# Substitutions in a minibinder against a DUF4890 domain-containing protein

The target was a DUF4890 domain-containing protein from Flavobacteriaceae.

Target sequence: MINLAKLGTTLIVLFMGQWAAAQQMDPKKMADNQTQMMTEALILSEEQEEQVAELNLKYSERQAILLNQKGSMFSKMGDMKKIAKEKNAELELVLTAEQMKKYKEEVQPKMRNQMRKRM

Starting minibinder sequence: MSEFERRKAEVLDEVRRIFAEAADDEDDNAVTKRVGAVIDANPDLQEPLFDEVYDEIERWLDRR

Predicted complex (target, then binder):
């Protein structure tokens, strides 16, 4: 059983690979779920939701490409961290500072827990 | 100590050595790929070592 303290964006993606998940590797479905969770938890405006949806799809597609490459999940963690940093930088242009703090502290853990339950 | 536990300890030591020897300006992805290669050579240890290896990589990346 994987420790919840280690469930960053990278771990969610790694769990998907372990479950032989063609369904779990659908970047559009992942992005739609992330957008719904963020909209509800952060109380996004309509404009913010549109921008967040675009960002979630863009970065979920990049993560899917990376996960389809050869190599263990650990060999990909450097690239996954880079992708996460880039996504956070773009989200900071869309989200308020308060929303961004809540995203990192409350929403990301819920996303990781939701993924764990579907295993 | 069982053989399995000995092998786990040896792999963790190698991971730590890779990070300790990495140059300050070396590409982070190159270093994590070397760690990945060590785990790929020991696929039966990947799941038992997941949390500890993840912690080592995350700590190292945060220091960079």
């Amino acid at each position: 059983m994987i420790n919840l303290a280690k469930l960053g964006t990278t771990l969610i993606v790694l769990f998907m690979g372990q479950w032989a998940a063609a369904q779990q590797m659908d970047p559009k479905k992942m992005a739609d779920n992330q957008t719904q969770m963020m909209t509800e938890a952060l109380i996004l405006s309509e404009e913010q939701e549109e921008q967040v949806a675009e960002l979630n799809l863009k970065y979920s597609e990049r993560q899917a490409i990376l996960l389809n490459q050869k190599g263990s999940m650990f060999s990909k963690m450097g690239d996954m961290k880079k992708i996460a940093k880039e996504k956070n930088a773009e989200l900071e242009l869309v989200l308020t500072a308060e929303q961004m703090k809540k995203y990192k502290e409350e929403v990301q853990p819920k996303m990781r827990n939701q993924m764990r339950k579907r295993m | 100590m069982s053989e399995f536990e000995r092998r786990k300890a040896e792999v963790l030591d190698e991971v730590r050595r890779i990070f300790a020897e990495a140059a300050d300006d070396e590409d982070d992805n190159a270093v994590t790929k070397r760690v990945g290669a060590v785990i790929d050579a020991n696929p039966d240890l990947q799941e038992p070592l997941f949390d500890e290896v993840y912690d080592e990589i995350e700590r190292w990346l945060d220091r960079r």

Every structure and outcome described here was computed, and no affinity was measured.

## Leu61 to Glu

For this binder, changing Leu61 to Glu was predicted to hinder binding. In the starting design, Leu61 on helix 3 lay against the target's Met77, Gly78 and Lys81. The variant could not be placed on the target with confidence, so its contacts were unknown. A carboxylate probably made a poor replacement for nonpolar packing, even with a lysine nearby.

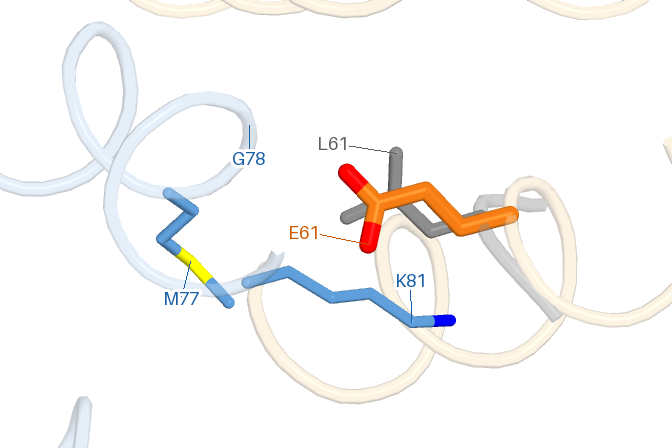
Leu61 to Glu, with the old side chain in gray, the new one in orange, and target residues Met77, Gly78 and Lys81 in blue. Only one of the repeated predictions is pictured each time, with dashes for its possible hydrogen bonds; a bond that most other predictions lack is treated as absent in the text.

## Leu61 to Tyr

With Leu61 changed to Tyr, predicted binding came out weaker than for the current lead, still the starting design. Leucine's fit against target Met77, Gly78 and Lys81 gave way to an uncertain binding mode. Since a large aromatic had lost ground as well as an acid, the site seemed to prefer an aliphatic side chain of moderate size.

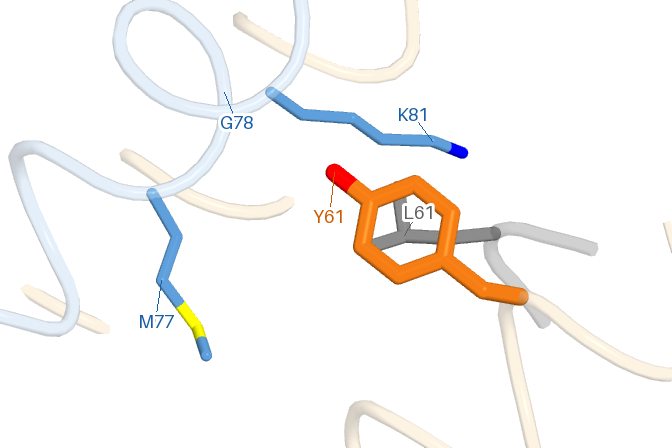
Leu61 to Tyr, beside target Met77, Gly78 and Lys81.

## Tyr54 to Gln

Tyr54 to Gln was a predicted step back from the current lead. The tyrosine, on helix 3, had rested on target Met77, and the glutamine variant yielded no reliable complex. Aromatic rings pair well with methionine, and a flexible polar amide presumably could not offer the same surface.

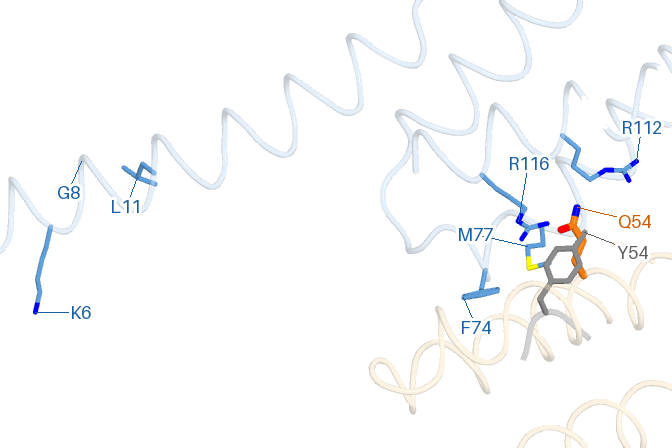
Tyr54 to Gln, with target residues including Phe74, Met77, Arg112 and Arg116.

## Tyr54 to Phe

When Tyr54 was changed to Phe, computed binding stayed about flat. The new ring kept the contact with target Met77 and also reached Met73, Phe74 and Arg116, without any clear benefit. Set beside the glutamine result, this suggested that the ring mattered and the hydroxyl was dispensable. The current lead kept its tyrosine.

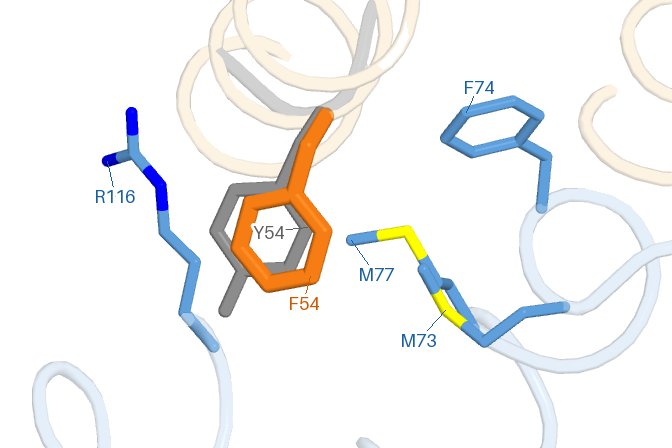
Tyr54 to Phe, among target Met73, Phe74, Met77 and Arg116.

## Ile39 to Val

What Ile39 to Val produced was essentially unaltered predicted binding. Both side chains reached from helix 2 to target Phe74, so the extra carbon of isoleucine appeared unnecessary. Elsewhere, binder Glu58 gained a salt bridge to target Lys81, while binder Leu61 lost touch with target Gly78. The substitution was not retained.

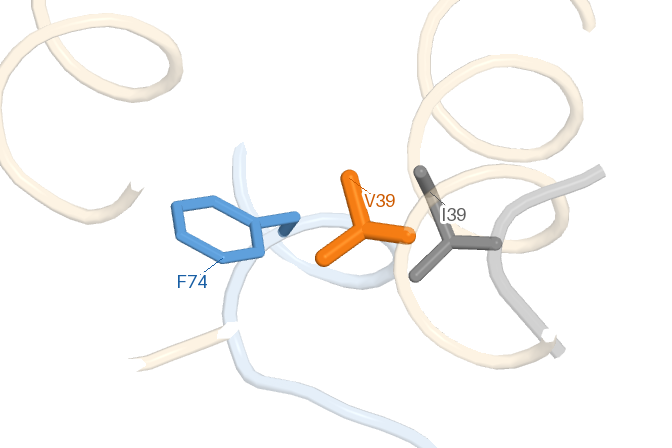
Ile39 to Val, next to target Phe74.

## Ile57 to Met

The Ile57 to Met variant was predicted to perform on par with the current lead. Methionine lay against target Phe74 and Met77, as isoleucine had, consistent with this helix 3 site accepting either nonpolar shape. Binder Lys33 picked up a salt bridge to target Asp79 and binder Tyr54 met target Phe74, while binder Leu61 left target Gly78. Isoleucine stayed.

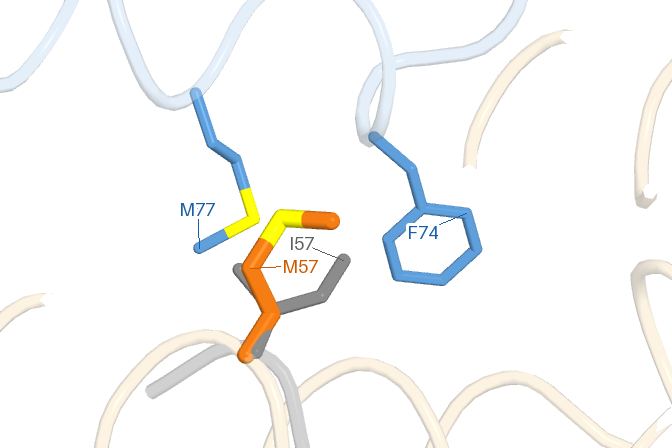
Ile57 to Met, with target Phe74 and Met77.

## Asp51 to Tyr

Changing Asp51 to Tyr hindered binding in the predictions. Asp51, on helix 3, had no consistent partner on the target in the starting design, and the variant had no dependable docking arrangement. The contacts therefore did not explain the loss.

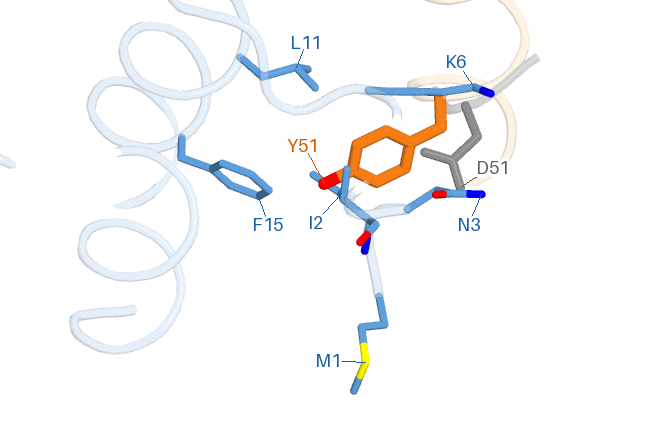
Asp51 to Tyr, shown with target Met1, Ile2, Asn3, Lys6, Leu11 and Phe15.

## Ile39 to Gln

With Ile39 changed to Gln, modelled binding came out about equal to that of the current lead. Glutamine still leaned on target Phe74, perhaps through its methylene groups, and binder Tyr54 also came into contact with that ring. Having accepted both valine and glutamine, position 39 looked undemanding. The starting design remained the current lead.

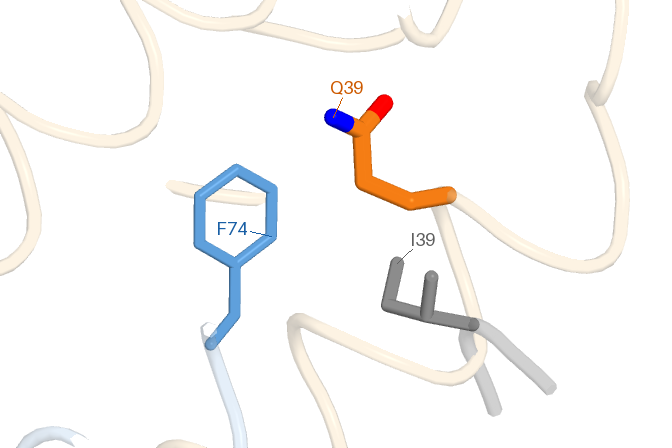
Ile39 to Gln, beside target Phe74.

## Phe50 to Met

Phe50 to Met was a computed regression from the current lead. Phe50, on helix 3, had covered target Met73 and Phe74, and with methionine the binder's placement became uncertain. Hydrophobicity alone was apparently insufficient, possibly because a flexible chain lacks the flat, rigid face of a ring.

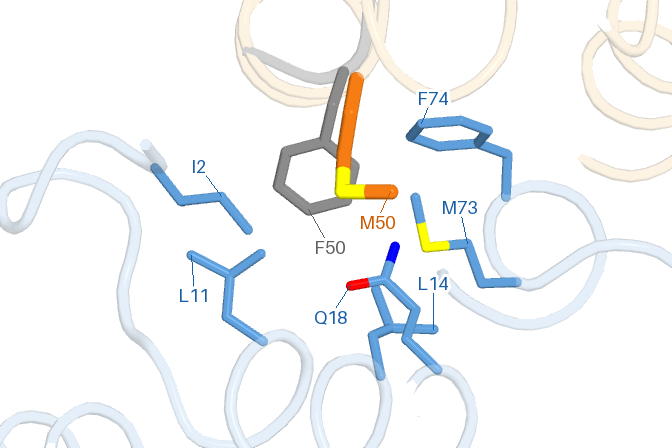
Phe50 to Met, with target residues including Leu11, Leu14, Met73 and Phe74.

## Asp40 to Glu

When Asp40 was changed to Glu, predicted binding went up. The aspartate on helix 2 had only grazed target Ser72, which sits in a loop. Glutamate settled against that serine and hydrogen bonded to both its backbone and its side chain. The charge was unchanged, so the likely advantage was the reach of one more methylene. This variant became the current lead.

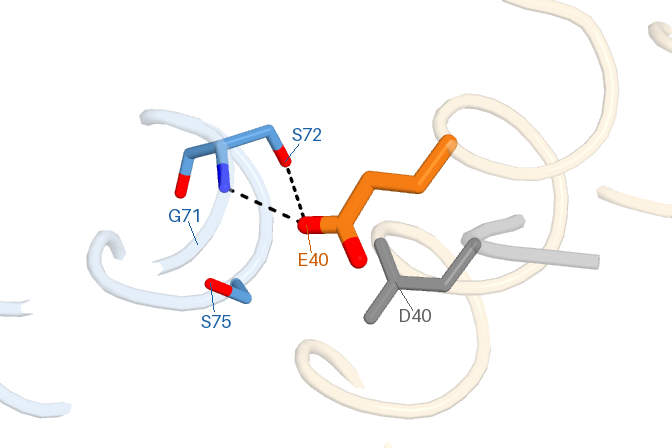
Asp40 to Glu, near target Gly71, Ser72 and Ser75.

## Asp51 to Gly

Asp51 to Gly produced weaker predicted binding than the current lead. With Glu40 in place, binder Asp51 had engaged target Arg116 through a salt bridge and a backbone hydrogen bond. Glycine held no lasting contact, and binder Glu40 also lost its hydrogen bond to the side chain of target Ser72. Removing the charge pair was a plausible cause, although glycine may also have loosened helix 3.

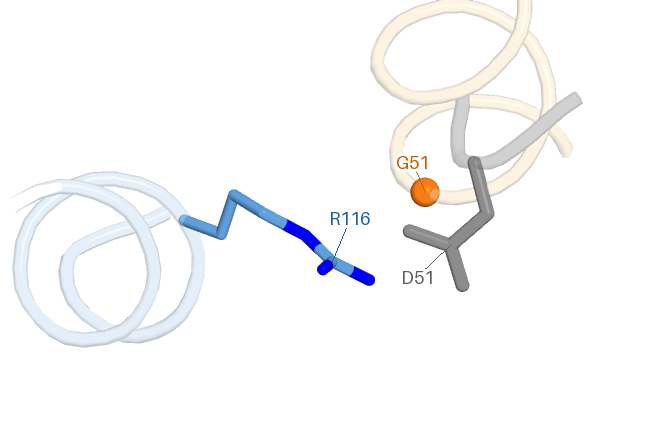
Asp51 to Gly, with target Arg116.

## Glu58 to Pro

The Glu58 to Pro variant was predicted to perform far worse than the current lead. Glu58 had formed a salt bridge with target Arg112, and no trustworthy complex emerged after the substitution. Proline removes the charge and lacks the amide hydrogen needed within a helix, so it may have distorted helix 3 right beside binder Ile57. The two effects could not be separated.

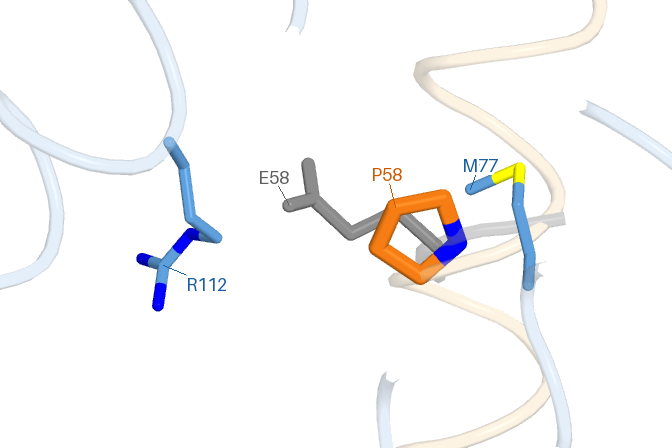
Glu58 to Pro, with target Met77 and Arg112.

## Gly36 to Asp

For this binder, Gly36 to Asp was roughly neutral for predicted binding. Gly36, on helix 2, had just brushed target Ser72, Phe74 and Ser75. Aspartate hydrogen bonded to Ser72 and touched Phe74, and binder Tyr54 reached target Met119, but binder Glu40 lost its hold on Ser72. One acid seemed to have replaced the other at the same serine, and the substitution was not carried forward.

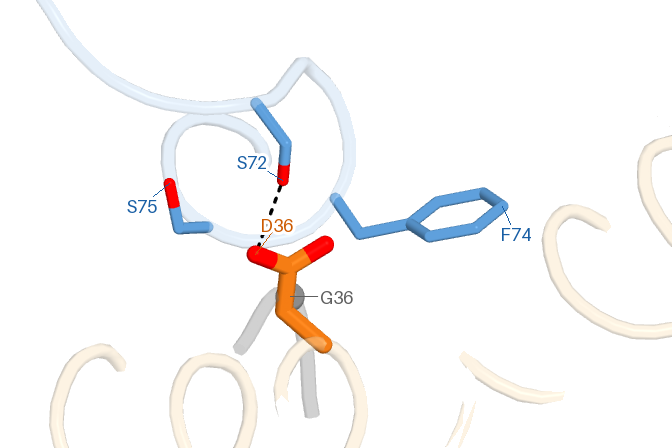
Gly36 to Asp, facing target Ser72, Phe74 and Ser75.

## Phe50 to Leu

With Phe50 changed to Leu, computed binding came out weaker than for the current lead. Phenylalanine had contacted target Phe74 in that design, whereas leucine touched both Met73 and Phe74, so lost partners could not account for the result. Together with the methionine variant, it pointed to a preference for an aromatic ring against target Phe74.

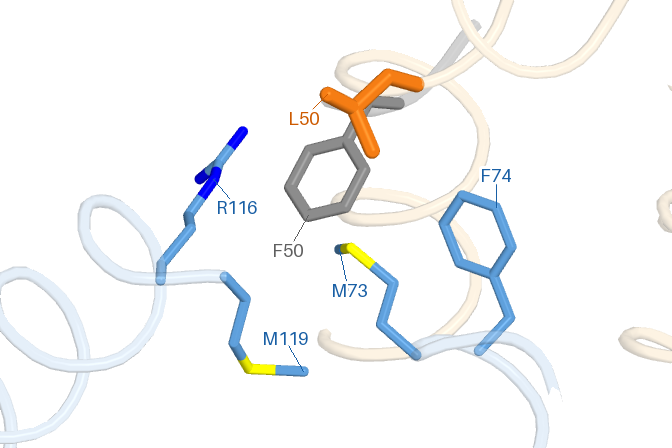
Phe50 to Leu, among target Met73, Phe74, Arg116 and Met119.

## Tyr54 to Gln in the Glu40 background

Tyr54 to Gln, now made alongside Glu40, was a large predicted regression from the current lead. The tyrosine had been nestled against target Met73, Met77 and Arg116, and glutamine again left the binding mode unresolved. The penalty was steeper than in the starting design, perhaps because the ring now supported more of the interface.

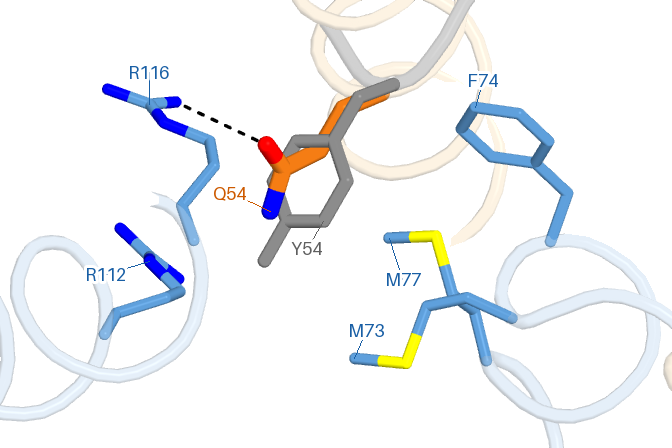
Tyr54 to Gln, with target Met73, Phe74, Met77, Arg112 and Arg116.

## Glu47 to Pro

When Glu47 was changed to Pro, modelled binding rose. Neither residue made a stable contact with the target, and the differences appeared on helix 2. Binder Asn29 gained contact with target Ser75 and a hydrogen bond to the backbone of target Gly78, and binder Thr32 bonded to the backbone of target Phe74. Meanwhile, binder Glu40 let go of target Ser72.

The benefit was presumably indirect. Position 47 lies near the start of helix 3, where proline is much easier to accommodate than at position 58, and it may have stiffened the turn or adjusted how the helices sat. The design carrying Glu40 and Pro47 became the current lead.

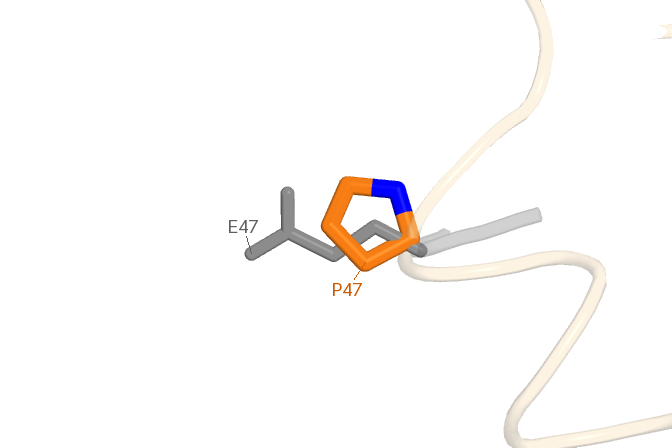
Glu47 to Pro, with no target residue near enough to be drawn.

## Gly36 to Phe

What Gly36 to Phe produced was far weaker predicted binding. In the current lead, the glycine had only skimmed target Phe74, and the variant could not be docked convincingly. A bulky ring probably had no room where helix 2 approached the target, although the smaller aspartate had been tolerated.

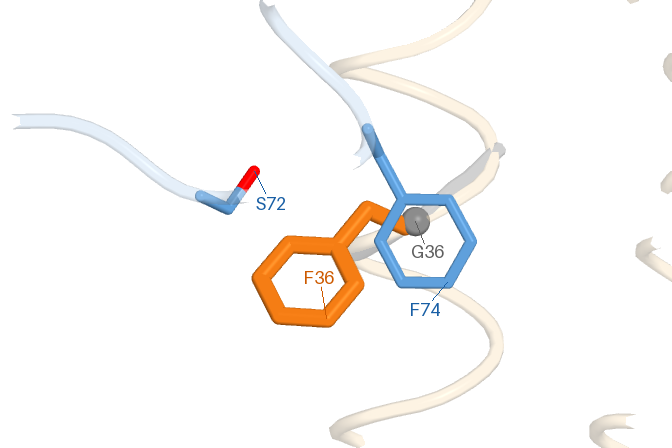
Gly36 to Phe, with target Ser72 and Phe74.

## Asn29 to Thr

The Asn29 to Thr variant was predicted to perform better than the current lead. Asn29, on helix 2, had lain against target Ser75 and Gly78, hydrogen bonding to the backbones of Gly78 and Asp79 and to the Asp79 side chain. Threonine sat against Gly78 and Asp79, kept the bonds to Asp79 and added one to target Lys82.

Nearby, binder Asp27 gained a salt bridge to that lysine. Binder Thr32 exchanged its bond to the backbone of target Phe74 for bonds to the backbones of Ser75 and Gly78, and lost contact with target Met77. The compact hydroxyl side chain seemed to let this polar network settle more favorably, and the substitution was kept.

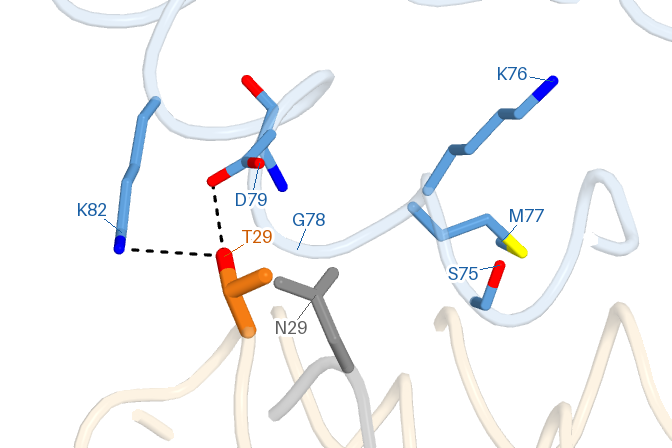
Asn29 to Thr, with target residues including Ser75, Gly78, Asp79 and Lys82.

## Asp40 to Glu, Glu47 to Pro and Asn29 to Thr together

The best design overall carried these three substitutions. Its predicted binding was far better than that of the starting design, and its interface was modelled with confidence.

Final sequence: MSEFERRKAEVLDEVRRIFAEAADDEDDTAVTKRVGAVIEANPDLQPPLFDEVYDEIERWLDRR

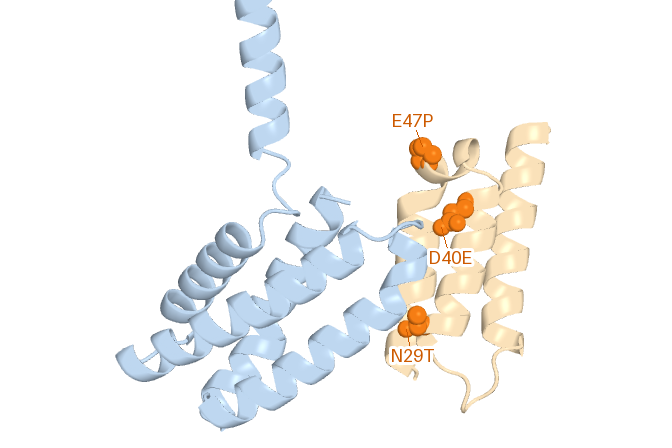
The whole final complex, with the target in pale blue, the binder in pale orange, and the substituted binder side chains Thr29, Glu40 and Pro47 as orange spheres.

## What this target wanted from a binder

The predictions favored a nonpolar face on helix 3, built from binder Phe50, Val53, Tyr54, Ile57 and Leu61, covering target Met73, Phe74 and Met77. They preferred aromatic rings at binder positions 50 and 54, with either tyrosine or phenylalanine serving at 54, and leucine over glutamate or tyrosine at 61. Position 57 also accepted methionine, and position 39 on helix 2 accepted valine or glutamine.

Around that patch, they favored polar side chains of suitable length. Binder Thr29 engaged target Asp79 and Lys82, with binder Thr32 bonding to the target backbone nearby. Binder Glu40 was back on target Ser72 in the final model, although that contact had come and gone. Binder acids also met the target's basic residues: Asp27 with Lys82, Asp51 and Asp55 with Arg116, Glu58 with Arg112, and Asp62 with Lys81. The separate value of each salt bridge was not established.

The predictions argued against removing either aromatic ring, putting a bulky residue at binder position 36, or replacing binder Asp51 with glycine or tyrosine. Proline depended on its place in helix 3: it was strongly disfavored at position 58, within the binding stretch, and favored at position 47, near the start of the helix and clear of the target.